# Mutating a nanobody against a ketosteroid isomerase-like protein

The target was a ketosteroid isomerase-like protein from Streptosporangiales.

Target sequence: MHPVITAFYRALQEADVEALVRLLHPEFEGRVAPGMPYGVGGVHRGPEDMLVNVWGVIARHYRTAPYAESCVAGPDGTFVVTGRYRGTAVATGRPYEAEFAHVLRLRDDRIVALHQYTDTAKWHEALAA

Starting nanobody, numbered sequentially along the chain: QVQLQESGGGLVQPGGSLRLSCAASGFTFGYYAMSWVRQAPGEGREWVSAIRVVFNKTYYADSVKGRFTIARDNVKNTLYLLMDSLKSDDTAVYYCARGRYLVIDLDDLDIWGQGTQVTVSS

Modelled complex:
């Protein structure tokens, strides 16, 4: 797996904001599965938007991290990573797993795009009392 | 291990100035949002100011804009709040607090100091 991608998943698992800022391209665009809870779905521009409005919101409501299971290299710096999120919802304590696919594009040894597909039903089910 | 310790509070007359300090230990300051929050006697906590250190961006509650300045010293791993034109309404215990993933919302701050008393009284 490409070293930048390995570092990216480690940084998410460790909540390492400095590493995330360094690994994301200044022109980064994140496209988050529209069915995610808490309004985090949709397009986010720049590292700060992704950190604050996606990962920060998720970290408030879940103790969770993505674990990569496979990586397929494509053309033009594109990679498809599949794996799963594992964790718990903070409000309920309920454990969950949600599969994901991340389409990543690298530029200048930084991640310039991420498009997340995930099993949003699992994210919502963890919140049910 | 992870700690925040405020200092610099005291008694001051209206119109006076104070500088609060918050020493951080056990974590790297620049990876977080750092906030000042205050609590007047018998009241809830009120967010005052924050800095997203890695982006060098500062934020202020409307009640303190133009009077308070948040600052930091990365070498000393210390946050500051410079308070000018103090009013009796500024009397409170002042806390510094840390936000993971650059969070500055009051309910989402994860590590808190013990607080330092500021009293503005004639």
């Amino acid at each position: 797996m490409h070293p930048v991608i390995t570092a990216f998943y480690r940084a998410l698992q460790e909540a390492d904001v400095e590493a995330l800022v360094r690994l994301l391209h200044p022109e980064f665009e994140g496209r988050v599965a529209p069915g995610m809870p808490y309004g985090v779905g949709g397009v986010h521009r720049g590292p700060e938007d992704m950190l604050v409005n996606v990962w920060g919101v998720i970290a408030r409501h879940y103790r969770t991290a993505p674990y990569a299971e496979s990586c397929v290299a494509g053309p033009d710096g594109t990679f498809v990573v599949t794996g799963r999120y594992r964790g718990t919802a903070v409000a309920t304590g309920r454990p969950y797993e949600a599969e994901f696919a991340h389409v990543l594009r690298l530029r200048d040894d930084r991640i310039v795009a991420l498009h997340q597909y995930t099993d949003t039903a699992k994210w919502h089910e963890a919140l049910a009392a | 291990q992870v700690q925040l310790q405020e200092s610099g509070g005291g008694l001051v007359q209206p119109g006076g100035s104070l500088r609060l300090s918050c020493a951080a230990s056990g974590f790297t300051f620049g990876y977080y949002a750092m906030s000042w929050v205050r609590q007047a006697p018998g009241e809830g906590r009120e967010w005052v100011s924050a800095i997203r250190v890695v982006f060098n961006k500062t934020y202020y509650a409307d009640s303190v804009k133009g009077r308070f300045t948040i600052a930091r010293d990365n070498v000393k791993n210390t946050l500051y709040l410079l308070m000018d034109s103090l009013k009796s309404d500024d009397t409170a215990v002042y806390y510094c607090a840390r936000g993971r993933y650059l969070v500055i919302d009051l309910d989402d701050l994860d590590i808190w100091g013990q607080g330092t008393q500021v009293t503005v009284s004639s």

All structures and binding outcomes here were computational estimates, not measurements.

1. Mutating binder Arg100 to Tyr and Tyr101 to Arg, both in CDR3, was predicted to be severely damaging relative to the starting template. Tyr101 had rested on target Ala15, Leu51, Trp55, Gly56 and Ala59. The variant could not be placed reliably, but a charged arginine probably suited that nonpolar patch poorly.

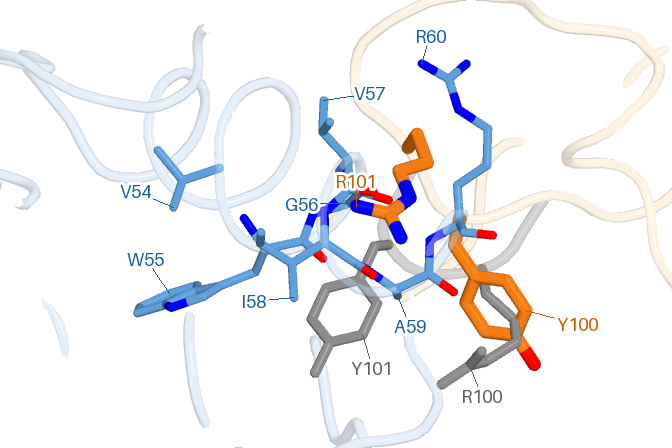
Arg100 to Tyr and Tyr101 to Arg, overlaid on the template's pose near target Trp55 and Ala59, with old side chains gray, new ones orange and target residues blue. Only one of the repeated predictions is pictured each time, with dashes for its possible hydrogen bonds; the description keeps to bonds found in a majority of the models.

2. Changing Tyr32 to Ser and Ala33 to Ser in CDR1, with Tyr101 to Phe, was predicted to be advantageous and gave a new template. Neither CDR1 position held a steady contact before or after. Phe101 lost target Gly56 but added Val17 and Leu20, perhaps settling better without the hydroxyl. Binder Thr28 also gained a hydrogen bond to target Glu18, so the serines may have helped indirectly.

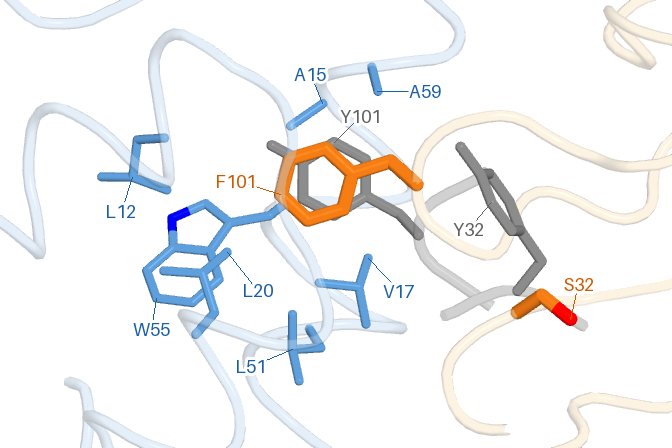
Tyr101 to Phe and Tyr32 to Ser, with target Val17, Leu20, Leu51 and Trp55.

3. In CDR3, Val103 to Gly and Asp107 to Glu were together predicted to be advantageous, and both were carried forward. Val103 had only grazed target Gly56, and glycine made no lasting contact. Glu107 lay against target Arg60, whereas aspartate had had no steady partner. Longer reach or a more flexible loop could have accounted for the gain.

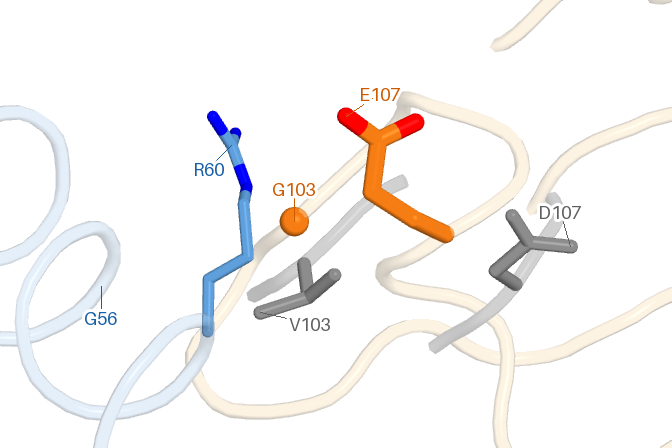
Val103 to Gly and Asp107 to Glu, with target Gly56 and Arg60.

4. Tyr31 to Trp and Ser33 to Pro, in CDR1, were predicted to do substantial damage. Tyr31 had leaned on target Glu18 and Val21. Tryptophan hydrogen-bonded to Glu18 but left Val21, and binder Thr28 lost its own bond to Glu18. Proline, like serine, stayed off the target but may have strained the loop.

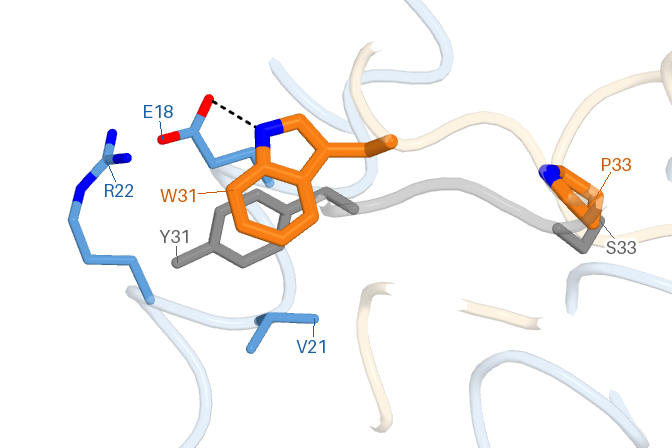
Tyr31 to Trp and Ser33 to Pro, with target Glu18, Val21 and Arg22.

5. For Arg100 to Asn, Leu102 to His and Asp108 to Ser in CDR3, the predicted effect was strongly damaging. No dependable pose emerged. Removing the positive charge near target Arg63 apparently could not offset changing the leucine that covered target Val17, Leu51 and Val52 and the aspartate that paired with target Arg60.

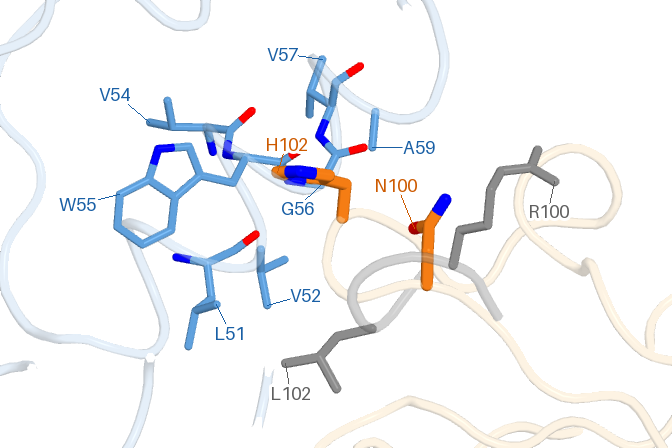
Leu102 to His and Arg100 to Asn, overlaid on the template's pose near target Leu51, Val52 and Trp55.

6. Binder Tyr31 to Arg with Asp108 to Glu was predicted to be very damaging. Arginine merely brushed target Ala15 through Glu18, losing the ring's packing. Glu108 touched target Arg60 without the former salt bridge, suggesting that geometry mattered as well as charge.

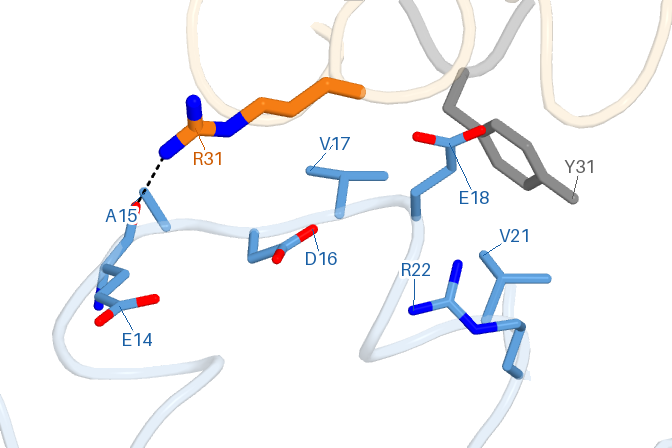
Tyr31 to Arg, with target Ala15 through Glu18 and Val21.

7. Combining binder Tyr31 to Phe with Phe101 to Asp was predicted to be severely damaging, and the pose became uncertain. Position 31 lost only a hydroxyl, so the likelier cause was a small carboxylate replacing the ring on the hydrophobic patch around target Leu51 and Trp55.

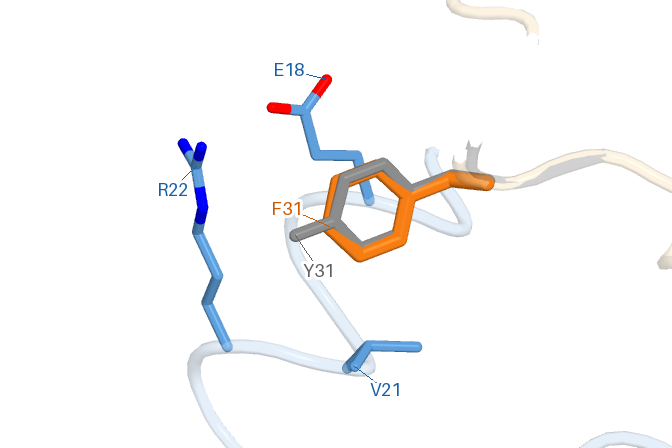
Tyr31 to Phe, overlaid on the template's pose near target Glu18 and Val21.

8. Tyr31 to Phe, Phe55 to Thr and Asp105 to Thr, one mutation in each CDR, were predicted to be highly damaging. Phe31 kept its neighbors, but Thr55 scarcely reached target Glu48, where the ring had rested, and Thr105 gave up the salt bridge to target Arg60. Binder Val54 and Lys57 also lost packing, suggesting that CDR2 had loosened.

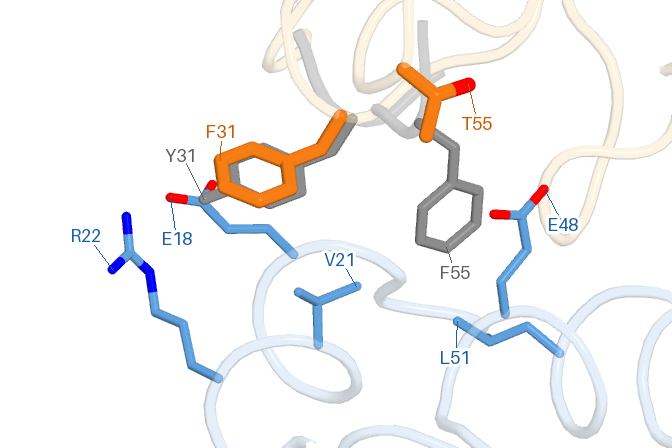
Tyr31 to Phe and Phe55 to Thr, with target Glu18, Val21 and Glu48.

9. The binder carrying Tyr31 to Trp, Val54 to Trp and Phe55 to Lys was predicted to be badly damaged. Position 31 lost target Glu18, and position 54 moved from target Val21 to Glu48. Lys55 formed a salt bridge with Glu48, but binder Lys57 lost its own, so the new pair seemed only to replace an existing one.

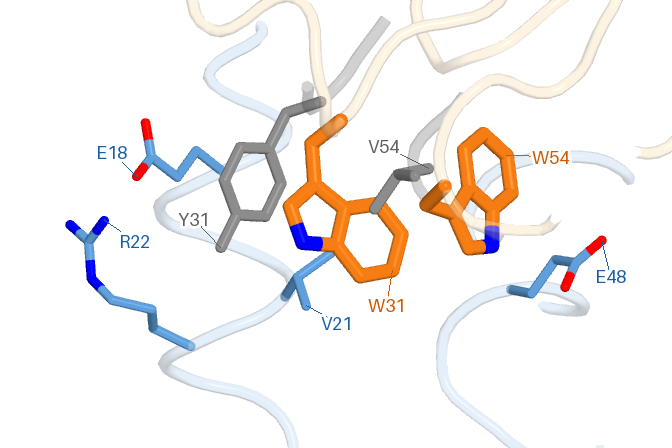
Tyr31 to Trp and Val54 to Trp, with target Glu18, Val21 and Glu48.

10. Phe101 to Tyr and Asp105 to Ser in CDR3 were predicted to be tolerated, with essentially no change, and the template stayed. Tyrosine kept most of the hydrophobic patch but lost target Val17 and Leu20, while serine dropped the salt bridge to target Arg60. A new bridge from binder Arg52 to target Glu48 may have compensated.

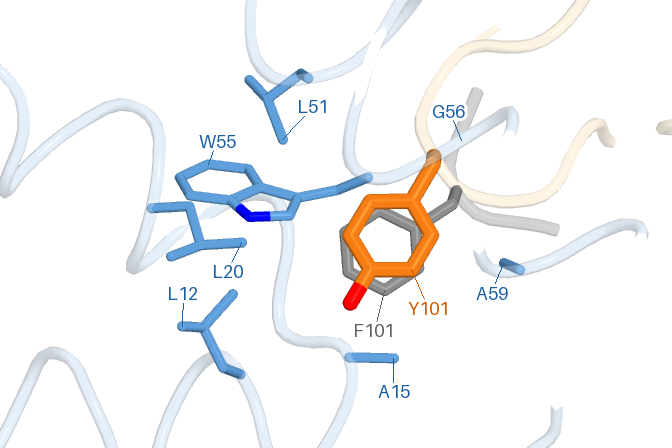
Phe101 to Tyr, with target Ala15, Leu20, Leu51 and Trp55.

11. In CDR1, Thr28 to Ala with Tyr31 to Lys was predicted to be strongly damaging. Lysine formed a salt bridge with target Glu18, but this apparently did not repay the loss of Thr28's hydrogen bond to that residue and the ring's contact with target Val21.

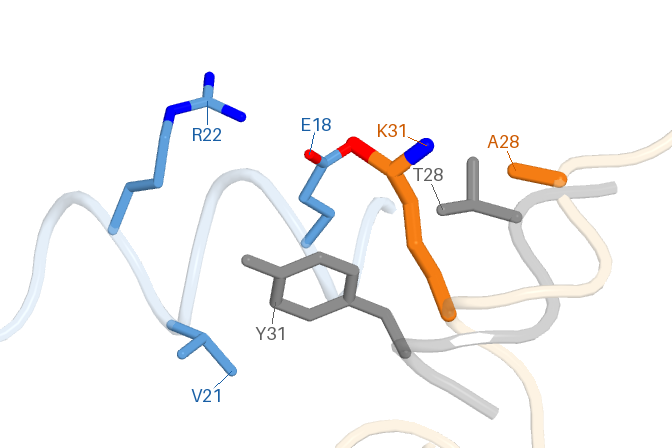
Thr28 to Ala and Tyr31 to Lys, with target Glu18 and Val21.

12. Leu102 to Thr and Glu107 to Trp in CDR3 were predicted to be advantageous and entered the template. Threonine gave up target Val17 but kept Leu51 and Val52, adding a hydrogen bond to the Leu51 backbone. Trp107 stayed against target Arg60, where an aromatic face could suit the guanidinium group. Binder Phe55 also gained target Leu51 and Val52, although binder Thr28 lost its hydrogen bond. Neither mutation could be credited alone.

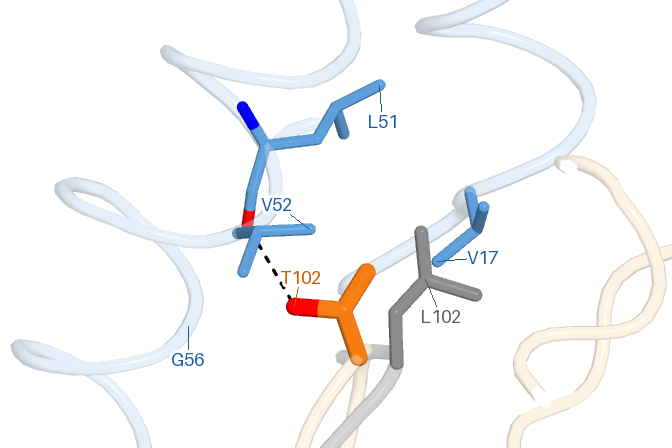
Leu102 to Thr, with target Val17, Leu51 and Val52.

13. Mutating binder Tyr31 to Leu and Tyr59 to Asn was predicted to cause heavy damage. Tyr31 had by now spanned target Val17, Glu18 and Val21, whereas leucine only skimmed Glu18. Position 59, in CDR2, lost just a marginal contact with target Glu48, making the missing ring at 31 the more plausible cause.

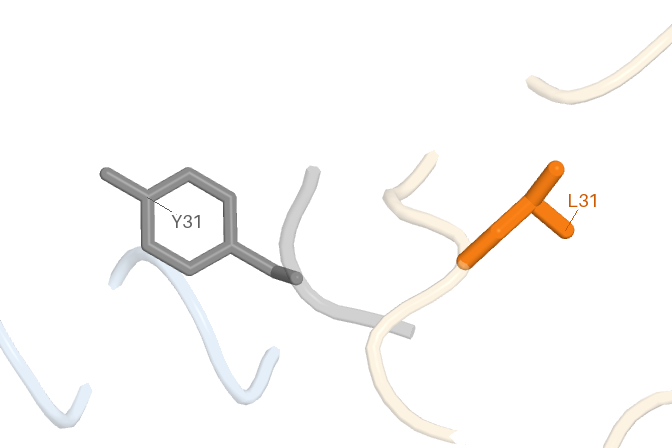
Tyr31 to Leu, with the template overlaid on the variant's pose and no target residue near enough to draw.

14. Binder Phe55 to Tyr and Thr102 to Lys were predicted to be severely damaging, leaving no trustworthy pose. Both original residues had lain against target Leu51 and Val52. Lysine removed the threonine hydroxyl and probably brought too much length and charge there, though tyrosine's added polarity could have contributed.

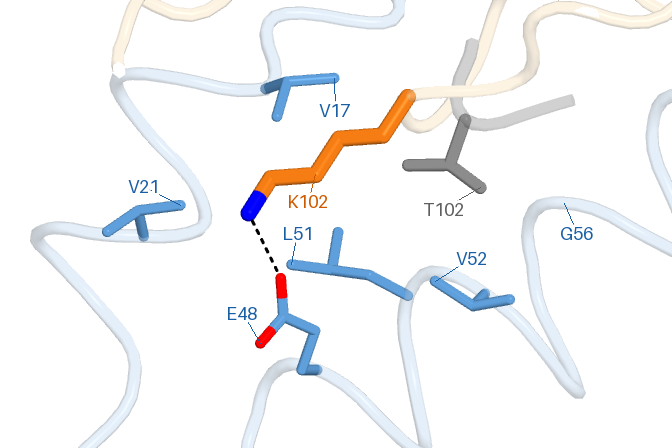
Thr102 to Lys, with target Val17, Glu48, Leu51 and Val52.

15. For binder Arg52 to Tyr, Phe55 to Leu and Arg100 to Ile, the predicted effect was very damaging. Arg52 and Phe55 had shared target Val52, and Arg100 had rested against target Arg63 despite their like charges. Without a reliable new pose, the contacts could not identify the cause.

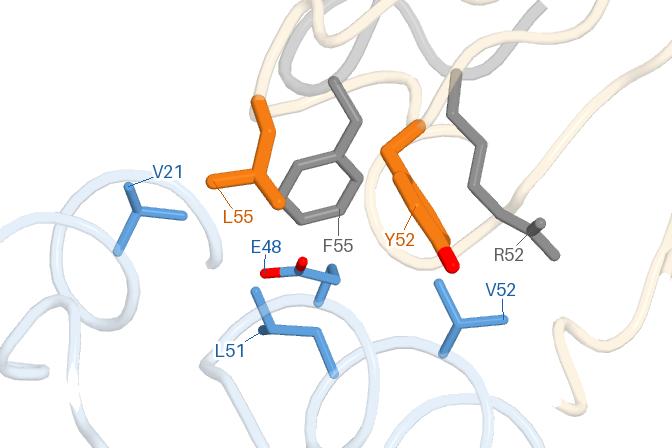
Arg52 to Tyr and Phe55 to Leu, with target Glu48, Leu51 and Val52.

The best design was the template from trial 12, predicted to bind far better than the start. It carried Tyr32 to Ser, Ala33 to Ser, Tyr101 to Phe, Leu102 to Thr, Val103 to Gly and Asp107 to Trp, the last by way of Glu.

Final sequence: QVQLQESGGGLVQPGGSLRLSCAASGFTFGYSSMSWVRQAPGEGREWVSAIRVVFNKTYYADSVKGRFTIARDNVKNTLYLLMDSLKSDDTAVYYCARGRFTGIDLWDLDIWGQGTQVTVSS

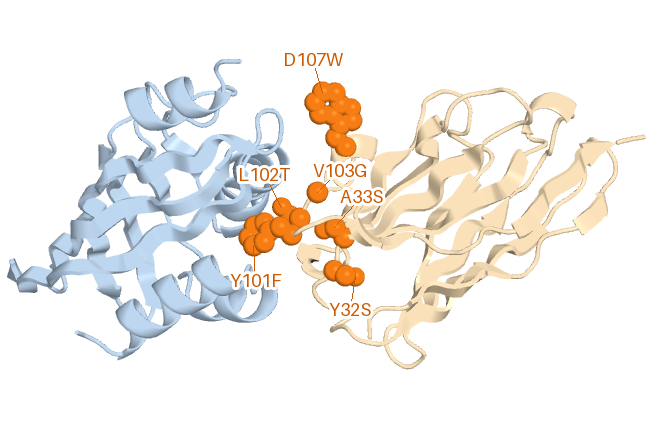
The final complex, with the target pale blue, the binder pale orange and side chains that differ from the start as orange spheres.

The predictions favored an aromatic ring, Phe or Tyr, at binder position 101 over target Ala15, Leu51 and Trp55. Beside it, they favored a compact, uncharged residue at 102, with threonine offering both packing and a backbone hydrogen bond. In the best model, binder Tyr31 covered target Val17, Glu18 and Val21, while binder Phe55 and Lys57 met target Glu48 through packing and a salt bridge. Target Arg60 was surrounded by binder Trp107, Asp108 and Asp105, of which the last appeared dispensable.

The predictions disfavored charge at binder positions 101 and 102, and trading ring packing for a salt bridge. Every variant replacing binder Tyr31, Phe55, Arg100 or Asp108 also fared far worse, which argued for keeping them, although none was mutated alone.